Antibody mutations against a bacterial DUF2023 domain-containing protein

The binder covers a mixed surface on this DUF2023 protein: a helix rich in acidic side chains with isoleucines between them, a neighbouring strand with aromatic residues, and part of a second helix. All structures and binding changes here come from a computational model judging predicted interfaces, and none is measured.

Target: MELFKNLIYEYKKGMRDLALYTCESDLVEEFIIILEKMKIQYLFINLPKNKSNLFFGNPFCLEIVRRFSNKELSKLSPYEDFILGIMLGYSRNEQYHRVLSRI

Starting antibody Fv: VH: QVQLQESGPGLVKPSETLSLTCTVSGGSITKSLVLWTWIRQSPGKGLEWIGHINRRKRTFYNPSLKSRLTISIDTSKTQFSLKLSSVTAADTAIYYCVRWDLRTNSDIWGQGTMVTVSS VL: DIQMTQSPSSLSASVGDRVTITCQASQDIFYKFNWYQQKPGKAPKLLIYDADNLRTGVPSRFSGSGSGTDFTFTISSLQPEDIATYFCQHNSALLIAFGGGTKVEIK

In silico complex, binder last:
């Protein structure tokens, strides 16, 4: 819950365009309620072992994630993985090296 | 092969409480990301969502019905239920129970049961 | 709170015609939007989820588009078995509301 609220804070302050929060699938509805009250758009992807990836933030970023070729993030193409890493605000230099090592 | 069957009285007097049960067979009601849902349909109002309940007993109610509405779930009987108090003729409708799976965006509907509110 | 305004309320078209139904939400619901088909005496059937995703087993002549507040449902070539009432539906905040429906008939 503290990490989730911090991601919301960062988005609201313009420090990130897109957040990813991995949670127990049982709690997805509770996180959805919080996001909707704050008028933040979201999408979620069910994962194995009762987990879910909850993406939230900029609607354009969410549309890009929605169009990805695979729901499993580990199976994204190198360019899709790069786009995601940049949108999530990961270290840009590490993302550059990561994509170049995979193409 | 999950199947849903509504049950309860088909006739309810004005001002009384409408009570329906949905029995779920061919599957469990303890799965995450599933919303157990009541929807009704009438000639005057068309399709109207009533509310949901999940396996953790979290409820989501239509604001227009919330003050009269209770939805509950009984995991031991594999059932969920609807109580709508202080009914009027406007509550006459076909009532459906629905399993809505958020993971797959799939739905399973019961057959529907007609409830008439009349003296 | 979120109202769905669906149009037209009915239409009549010939076999093979392109049919278009529109739905407008009273506020931005992103892609939290579905289309249902209901045949007489039957429960509604989900055709399209999240605005533009065709459910498995639904014929490819059905499609949906839009996001935000304006959504469109299209039957590219109307078939006799498509006679039904079609409903739009939002599920923003896990709350649900349906549009008023569009009755589709063959002339």
């Amino acid at each position: 819950m503290e990490l989730f609220k911090n991601l919301i804070y960062e988005y609201k302050k313009g420090m990130r365009d897109l957040a990813l929060y991995t949670c127990e699938s049982d709690l997805v509805e509770e996180f959805i309620i919080i996001l909707e009250k704050m008028k933040i758009q979201y999408l979620f992807i069910n994962l194995p072992k009762n987990k879910s990836n909850l993406f939230f933030g900029n609607p354009f970023c969410l549309e890009i994630v929605r169009r990805f070729s695979n729901k499993e993030l580990s199976k994204l193409s190198p360019y899709e993985d790069f786009i995601l890493g940049i949108m999530l605000g990961y270290s840009r230099n590490e993302q550059y090296h990561r994509v170049l090592s995979r193409i | 092969q999950v199947q849903l069957q509504e049950s309860g009285p088909g006739l309810v007097k004005p001002s009384e409480t409408l009570s329906l049960t949905c029995t779920v067979s061919g599957g469990s009601i303890t799965k995450s990301l599933v919303l157990w849902t009541w929807i009704r349909q009438s000639p005057g109002k068309g399709l109207e969502w009533i509310g949901h309940i999940n396996r953790r007993k979290r409820t989501f109610y239509n604001p227009s019905l919330k003050s009269r509405l209770t939805i509950s779930i009984d995991t031991s009987k594999t059932q969920f239920s609807l109580k709508l108090s202080s009914v009027t003729a406007a509550d006459t409708a076909i009532y459906y129970c629905v399993r809505w799976d958020l993971r797959t965006n799939s739905d399973i509907w019961g057959q529907g049961t007609m409830v008439t509110v009349s003296s | 709170d979120i109202q769905m305004t669906q149009s037209p309320s009915s239409l009549s078209a010939s076999v093979g015609d392109r049919v278009t139904i529109t739905c407008q939400a009273s506020q931005d619901i992103f892609y939290k939007f579905n289309w249902y088909q209901q045949k007489p005496g039957k429960a509604p059937k989900l055709l399209i989820y999240d605005a533009d995703n065709l459910r498995t087993g639904v014929p490819s002549r059905f499609s949906g588009s839009g996001s935000g507040t304006d959504f469109t449902f299209t039957i590219s070539s109307l078939q006799p078995e498509d006679i039904a009432t079609y409903f739009c539906q939002h599920n923003s905040a896990l709350l649900i509301a349906f549009g008023g429906g569009t009755k589709v008939e063959i002339k």

HC and LC mark the antibody's heavy and light chains, each numbered sequentially; residues without a chain label belong to the target. Each variant is built on and compared with the incumbent, the best design so far.

1. Is HC Arg56Asp + LC Asp52Asn likely to gain or lose affinity? Prediction: likely neither. In CDR-H2, HC Asp56 gives up the arginine's contact with Asp26. In CDR-L2, LC Asn52 replaces a salt bridge to Arg66 with a hydrogen bond. Neither original charge appears essential.

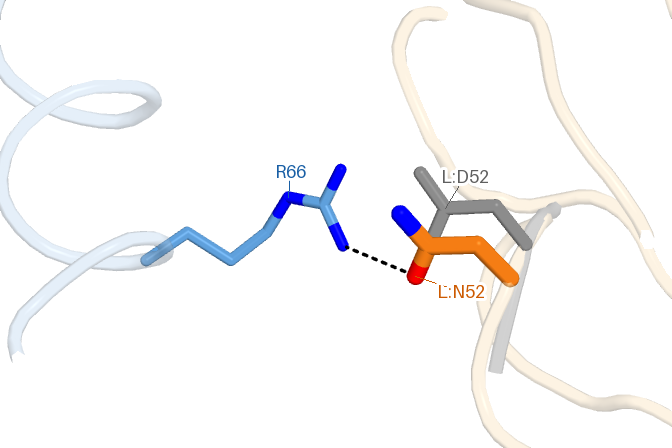
LC Asp52Asn beside Arg66, with the old side chain gray, the new one orange and target residues blue, as in all close-ups. Throughout, dashed lines are the polar contacts of just the one model drawn; the text goes by what most predictions agree on, which may be fewer bonds.

2. Is HC Arg55Tyr + LC Leu94Ile likely to harm binding? Prediction: no, likely neutral. HC Tyr55 cannot keep the salt bridge to Asp26, while LC Ile94 in CDR-L3 adds Ile33 to its contacts with Glu29 and Ile32. Loss and gain may cancel.

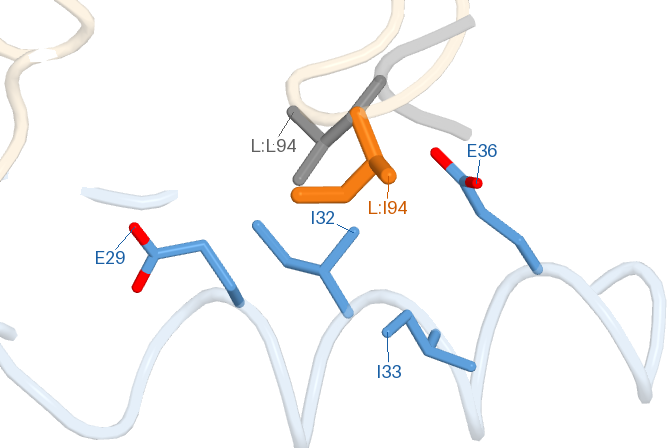
LC Leu94Ile with Glu29, Ile32, Ile33 and Glu36.

3. True or false: LC Phe30Tyr + LC Ser92Gly changes binding very little. Prediction: true. LC Tyr30 in CDR-L1 leaves Pro59 but hydrogen-bonds to Glu63, while LC Gly92 loses the serine's bond to Glu36, plausibly an even trade.

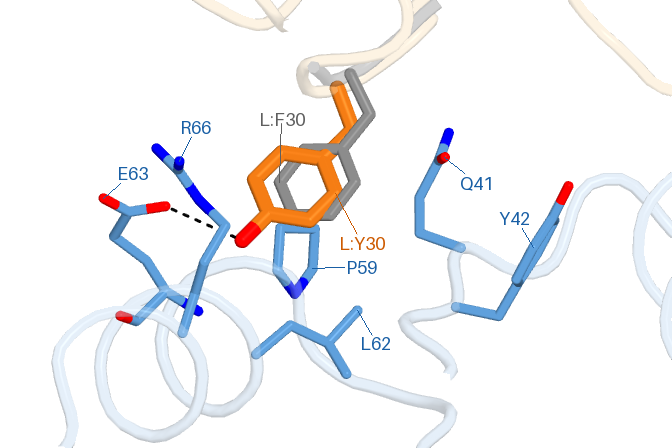
LC Phe30Tyr among Gln41, Pro59, Leu62 and Glu63.

4. Does HC Ser32Arg + LC Phe30Tyr gain or lose affinity? Prediction: a large loss, with no reliable pose. HC Ser32 in CDR-H1 sits against Ser25 and Asp26 and hydrogen-bonds to Asn50. Since variant 3 tolerates the tyrosine, the bulky arginine is the likelier cause, though it is never tested alone.

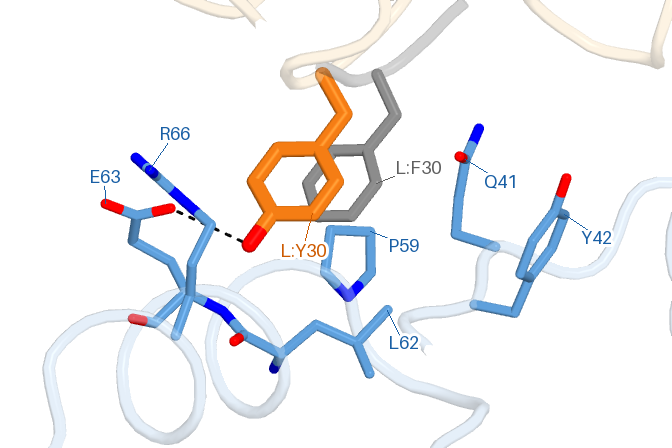
LC Phe30Tyr near Gln41, Leu62 and Glu63.

5. Is HC Asn54His + HC Arg58Tyr + LC Lys32Asn + LC Ala93Arg harmful? Prediction: yes, severely, and the model finds no trustworthy placement. The mutations remove HC Arg58's salt bridge to Glu30 and the lysine that hydrogen-bonds to Tyr42's backbone, and add bulk beside Glu29 and Glu36. Their effects cannot be separated.

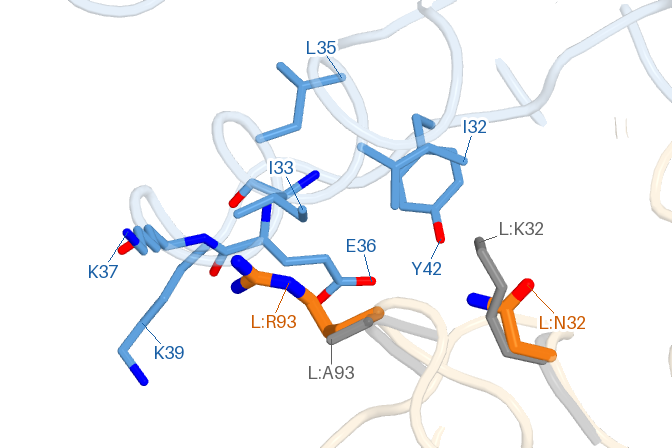
LC Ala93Arg and LC Lys32Asn, overlaid on the earlier pose, near Glu36, Lys37 and Tyr42.

6. True or false: HC Leu102Asn + LC Lys32Met barely affects binding. Prediction: false; binding deteriorates sharply and the pose is uncertain. Asparagine is a poor substitute for the CDR-H3 leucine against Phe44, and methionine lacks the amine that donates a hydrogen bond to Tyr42's backbone. Either could matter.

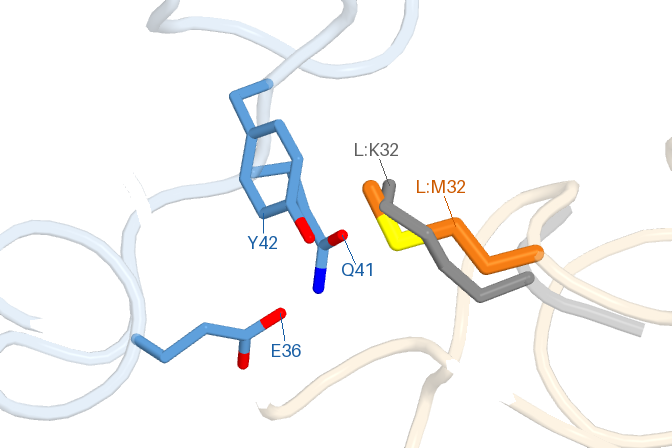
LC Lys32Met, overlaid on the earlier pose, with Glu36, Gln41 and Tyr42.

7. Assess how HC Asn54Tyr + HC Phe60Tyr affects affinity. Prediction: a likely loss. Both CDR-H2 tyrosines reach Glu29, but HC Tyr60 trades the phenylalanine's packing on Glu29 and Ile33 for a hydrogen bond. Uncovering the greasy Ile33 may cost more than that bond repays.

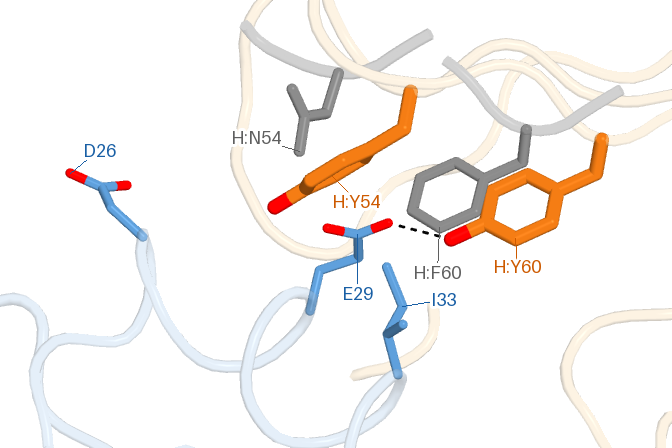
HC Phe60Tyr and HC Asn54Tyr with Asp26, Glu29 and Ile33.

8. Would HC Leu33Asn + LC Phe30Ser harm binding? Prediction: no, it is strongly beneficial, and becomes the incumbent. Where leucine only packed, HC Asn33 in CDR-H1 hydrogen-bonds to Asn46 and the backbone of Ser25, still touching Phe44. LC Ser30 abandons the ring's contacts with Gln41, Pro59 and Leu62. An amide may suit that partly polar site better, but both mutations share the credit.

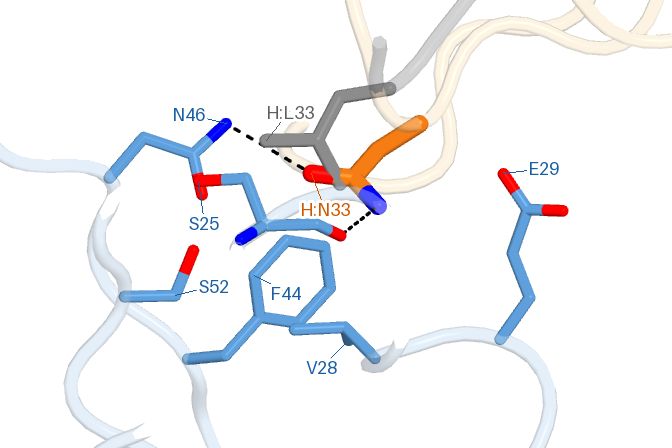
HC Leu33Asn among Ser25, Val28, Phe44 and Asn46.

9. True or false: LC Tyr31Phe + LC Ala93Ile leaves binding much as it is. Prediction: false; binding improves, and this is the new incumbent. The pose shifts, and LC Phe31 lies on Leu43 and Arg66 instead of Gln41. LC Ile93 keeps its backbone bond to Glu36 and spreads across Glu29, Ile32, Ile33 and Glu36. Burying more nonpolar surface is a plausible reason.

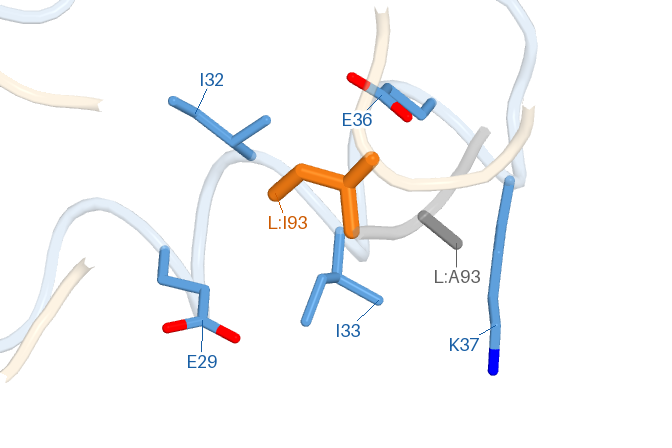
LC Ala93Ile against Glu29, Ile32, Ile33 and Glu36.

10. Does affinity rise or fall with HC Phe60Leu + HC Leu102Phe? Prediction: it falls. HC Phe102 extends from Glu29 to Ile32 and Phe44, but HC Leu60 only grazes Ile33. As in variant 7, losing cover on Ile33 may be the cost.

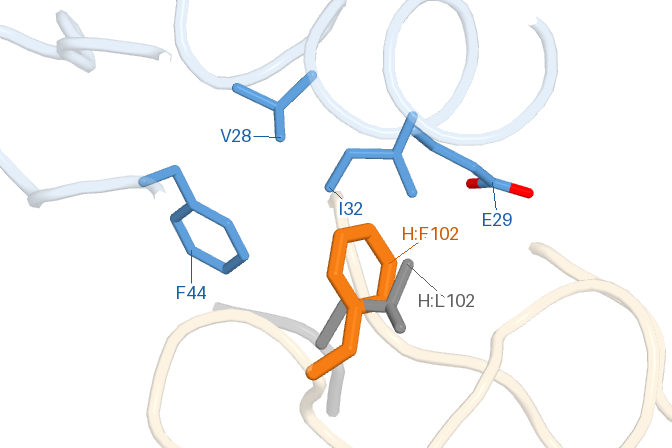
HC Leu102Phe with Val28, Glu29, Ile32 and Phe44.

11. Is HC Leu102His + HC Arg103His + LC Phe31Tyr + LC Lys32Gly damaging? Prediction: yes, very. In a shifted pose, the histidines hydrogen-bond to Glu29, Ser25 and Asn46, and LC Tyr31 moves onto the strand at Tyr42 to Phe44. LC Gly32 loses Tyr42 altogether, a possible cause among several.

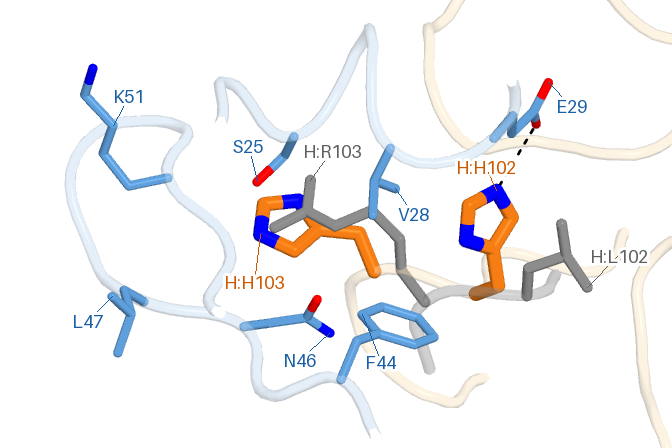
HC Arg103His and HC Leu102His near Ser25, Glu29, Phe44 and Asn46.

12. True or false: HC Leu35Phe + HC Arg56Lys + HC Leu102Met + LC Asn91Leu makes little difference. Prediction: false; binding improves, and the variant takes over as incumbent. HC Phe35 rests on Glu29, which leucine hardly reached, and flexible HC Met102 adds Ile32 and Phe44 to its contact with Glu29. This packing may outweigh the salt bridge to Glu30 lost at HC position 56. LC position 91 makes no steady contact either way.

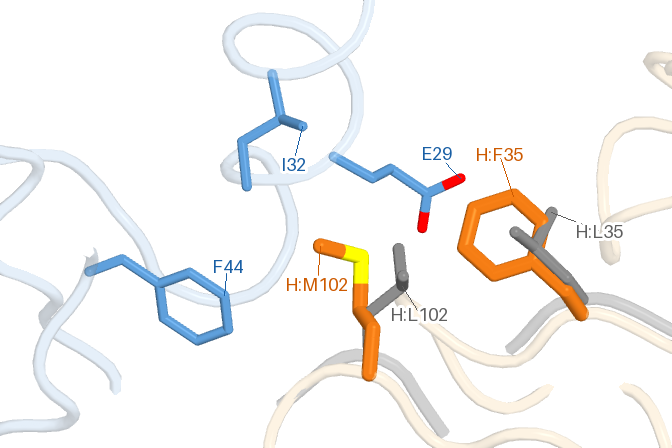
HC Leu102Met and HC Leu35Phe with Glu29, Ile32 and Phe44.

13. Assess the effect of HC Asn33Thr + LC Asp28Leu on affinity. Prediction: it probably holds. HC Thr33 exchanges hydrogen bonds to Ser25 and Glu29 for packing on Asp26 and Glu29, and LC Leu28 leaves Gln41 for Pro59. HC Ser32 picks up a bond to Glu29, perhaps compensating.

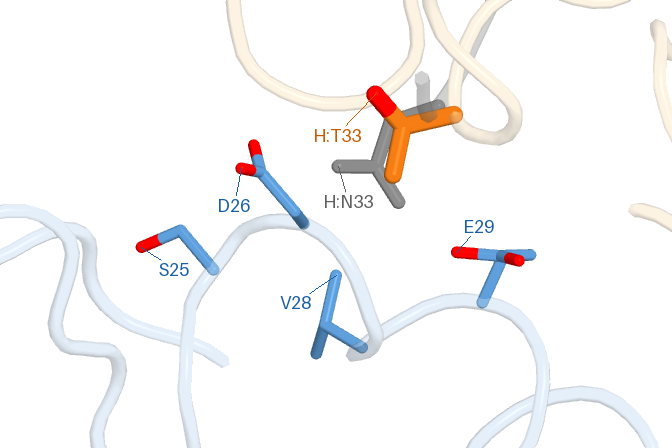
HC Asn33Thr beside Ser25, Asp26 and Glu29.

14. Is LC Ile29Pro + LC Lys32Trp likely to hurt? Prediction: yes. LC Trp32 lies against Tyr42 and Phe44 but lacks the lysine's bond to Tyr42's backbone, suggesting that bulk cannot replace it. The proline, which loses a marginal contact with Gln41, may also distort CDR-L1.

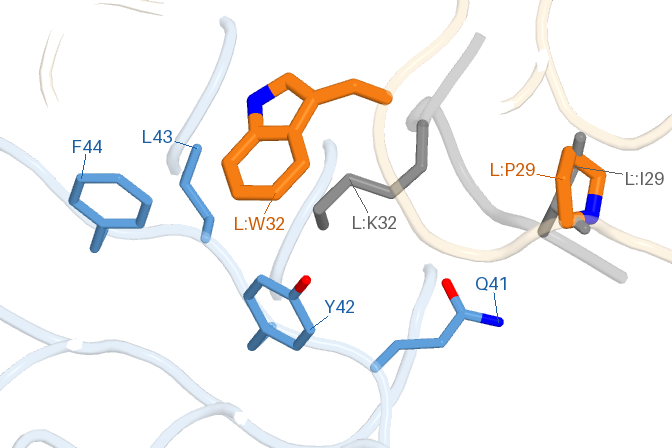
LC Lys32Trp and LC Ile29Pro along Gln41 to Phe44.

15. True or false: HC Phe35Leu + LC Ile29Thr hardly alters binding. Prediction: false; binding deteriorates. Restoring the leucine gives up most of the contact with Glu29, which argues for the ring. LC position 29 only brushes Gln41 before and after, though it could affect loop shape.

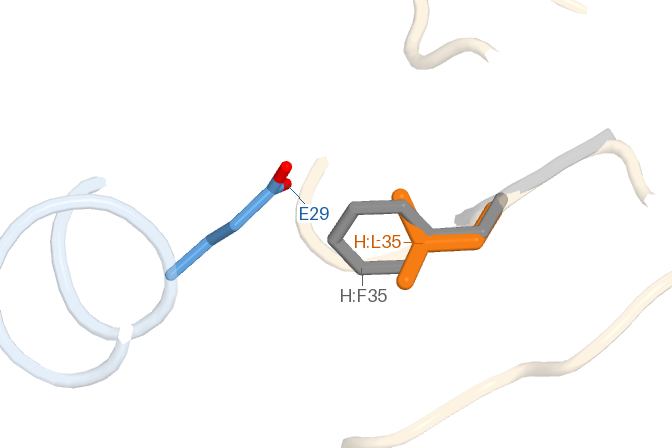
HC Phe35Leu beside Glu29.

16. Does HC Ser32Ala + LC Ser92Ile gain or lose affinity? Prediction: likely neither. HC Ala32 still touches Asp26 without the hydrogen bond, and LC Ile92 settles against Glu36. Together with variant 4, this suggests that smallness matters more than the hydroxyl at HC position 32.

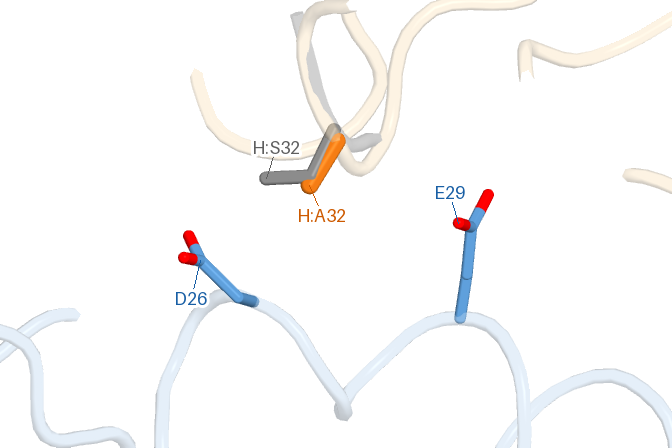
HC Ser32Ala with Asp26 and Glu29.

17. Is HC Phe35Tyr + HC Met102Ser detrimental? Prediction: yes. HC Tyr35 keeps its packing and adds a hydrogen bond to Glu29, but short HC Ser102 leaves Glu29 and Ile32 and scarcely reaches Phe44. The vacated hydrophobic patch is the likelier explanation.

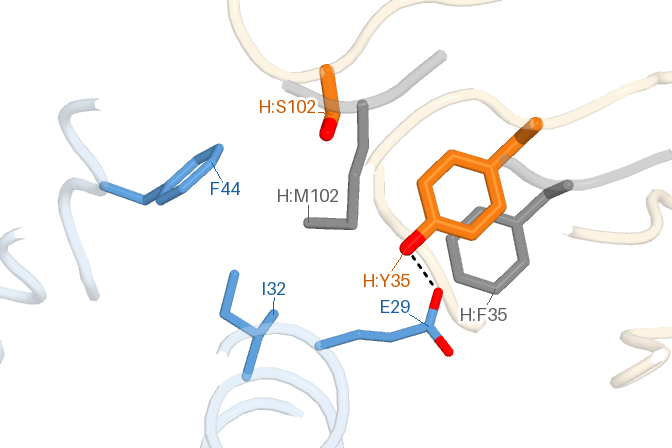
HC Met102Ser and HC Phe35Tyr with Glu29, Ile32 and Phe44.

18. True or false: LC Ser92Arg + LC Ile93Tyr has little effect. Prediction: false; binding deteriorates greatly. LC Arg92 moves from near Glu36 to Gln41. LC Tyr93 retains the backbone bond to Glu36 but lies on Lys39, surrendering the isoleucine's broad contact with the helix. The ring may be too large for that site.

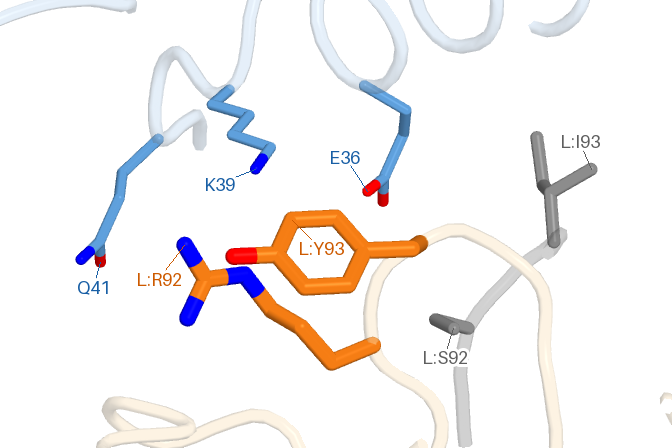
LC Ile93Tyr and LC Ser92Arg with Glu36, Lys39 and Gln41, the old binder overlaid on the new pose.

The best design is variant 12, which also carries the mutations of variants 8 and 9. It is predicted to bind far better than the start, with a confidently modelled interface.

Final sequence: VH: QVQLQESGPGLVKPSETLSLTCTVSGGSITKSNVFWTWIRQSPGKGLEWIGHINRKKRTFYNPSLKSRLTISIDTSKTQFSLKLSSVTAADTAIYYCVRWDMRTNSDIWGQGTMVTVSS VL: DIQMTQSPSSLSASVGDRVTITCQASQDISFKFNWYQQKPGKAPKLLIYDADNLRTGVPSRFSGSGSGTDFTFTISSLQPEDIATYFCQHLSILLIAFGGGTKVEIK

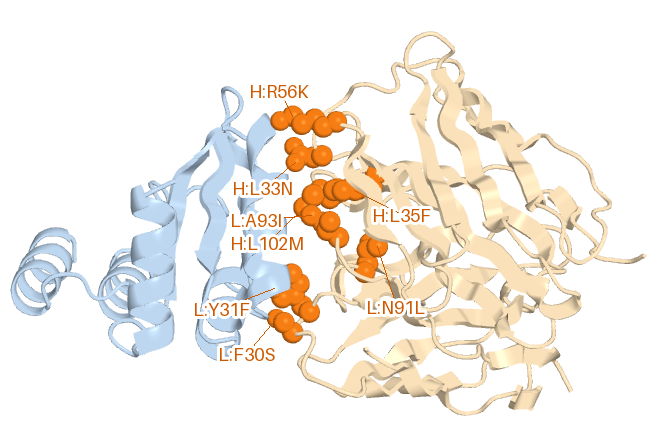
The final complex, target pale blue and binder pale orange, with side chains that differ from the start as orange spheres.

Although mutations always come in combination, the predictions favor nonpolar cover over Glu29, Ile32, Ile33 and Phe44: isoleucine at LC 93, methionine at HC 102, and phenylalanine at HC 35 and HC 60. Beside these, LC Phe31 covers Leu43 and Arg66. Around that core they favor a small residue at HC 32, asparagine or threonine at HC 33, HC Arg103 bonding to Ser25 and Asn46, and LC Lys32 bonding to Tyr42's backbone; every variant replacing that lysine fares worse. The charges at HC 55, HC 56 and LC 52 appear more negotiable. The predictions argue against bulk at HC 32, arginine or tyrosine at LC 93, polar residues at HC 102, and trading packing on Ile33 for a hydrogen bond.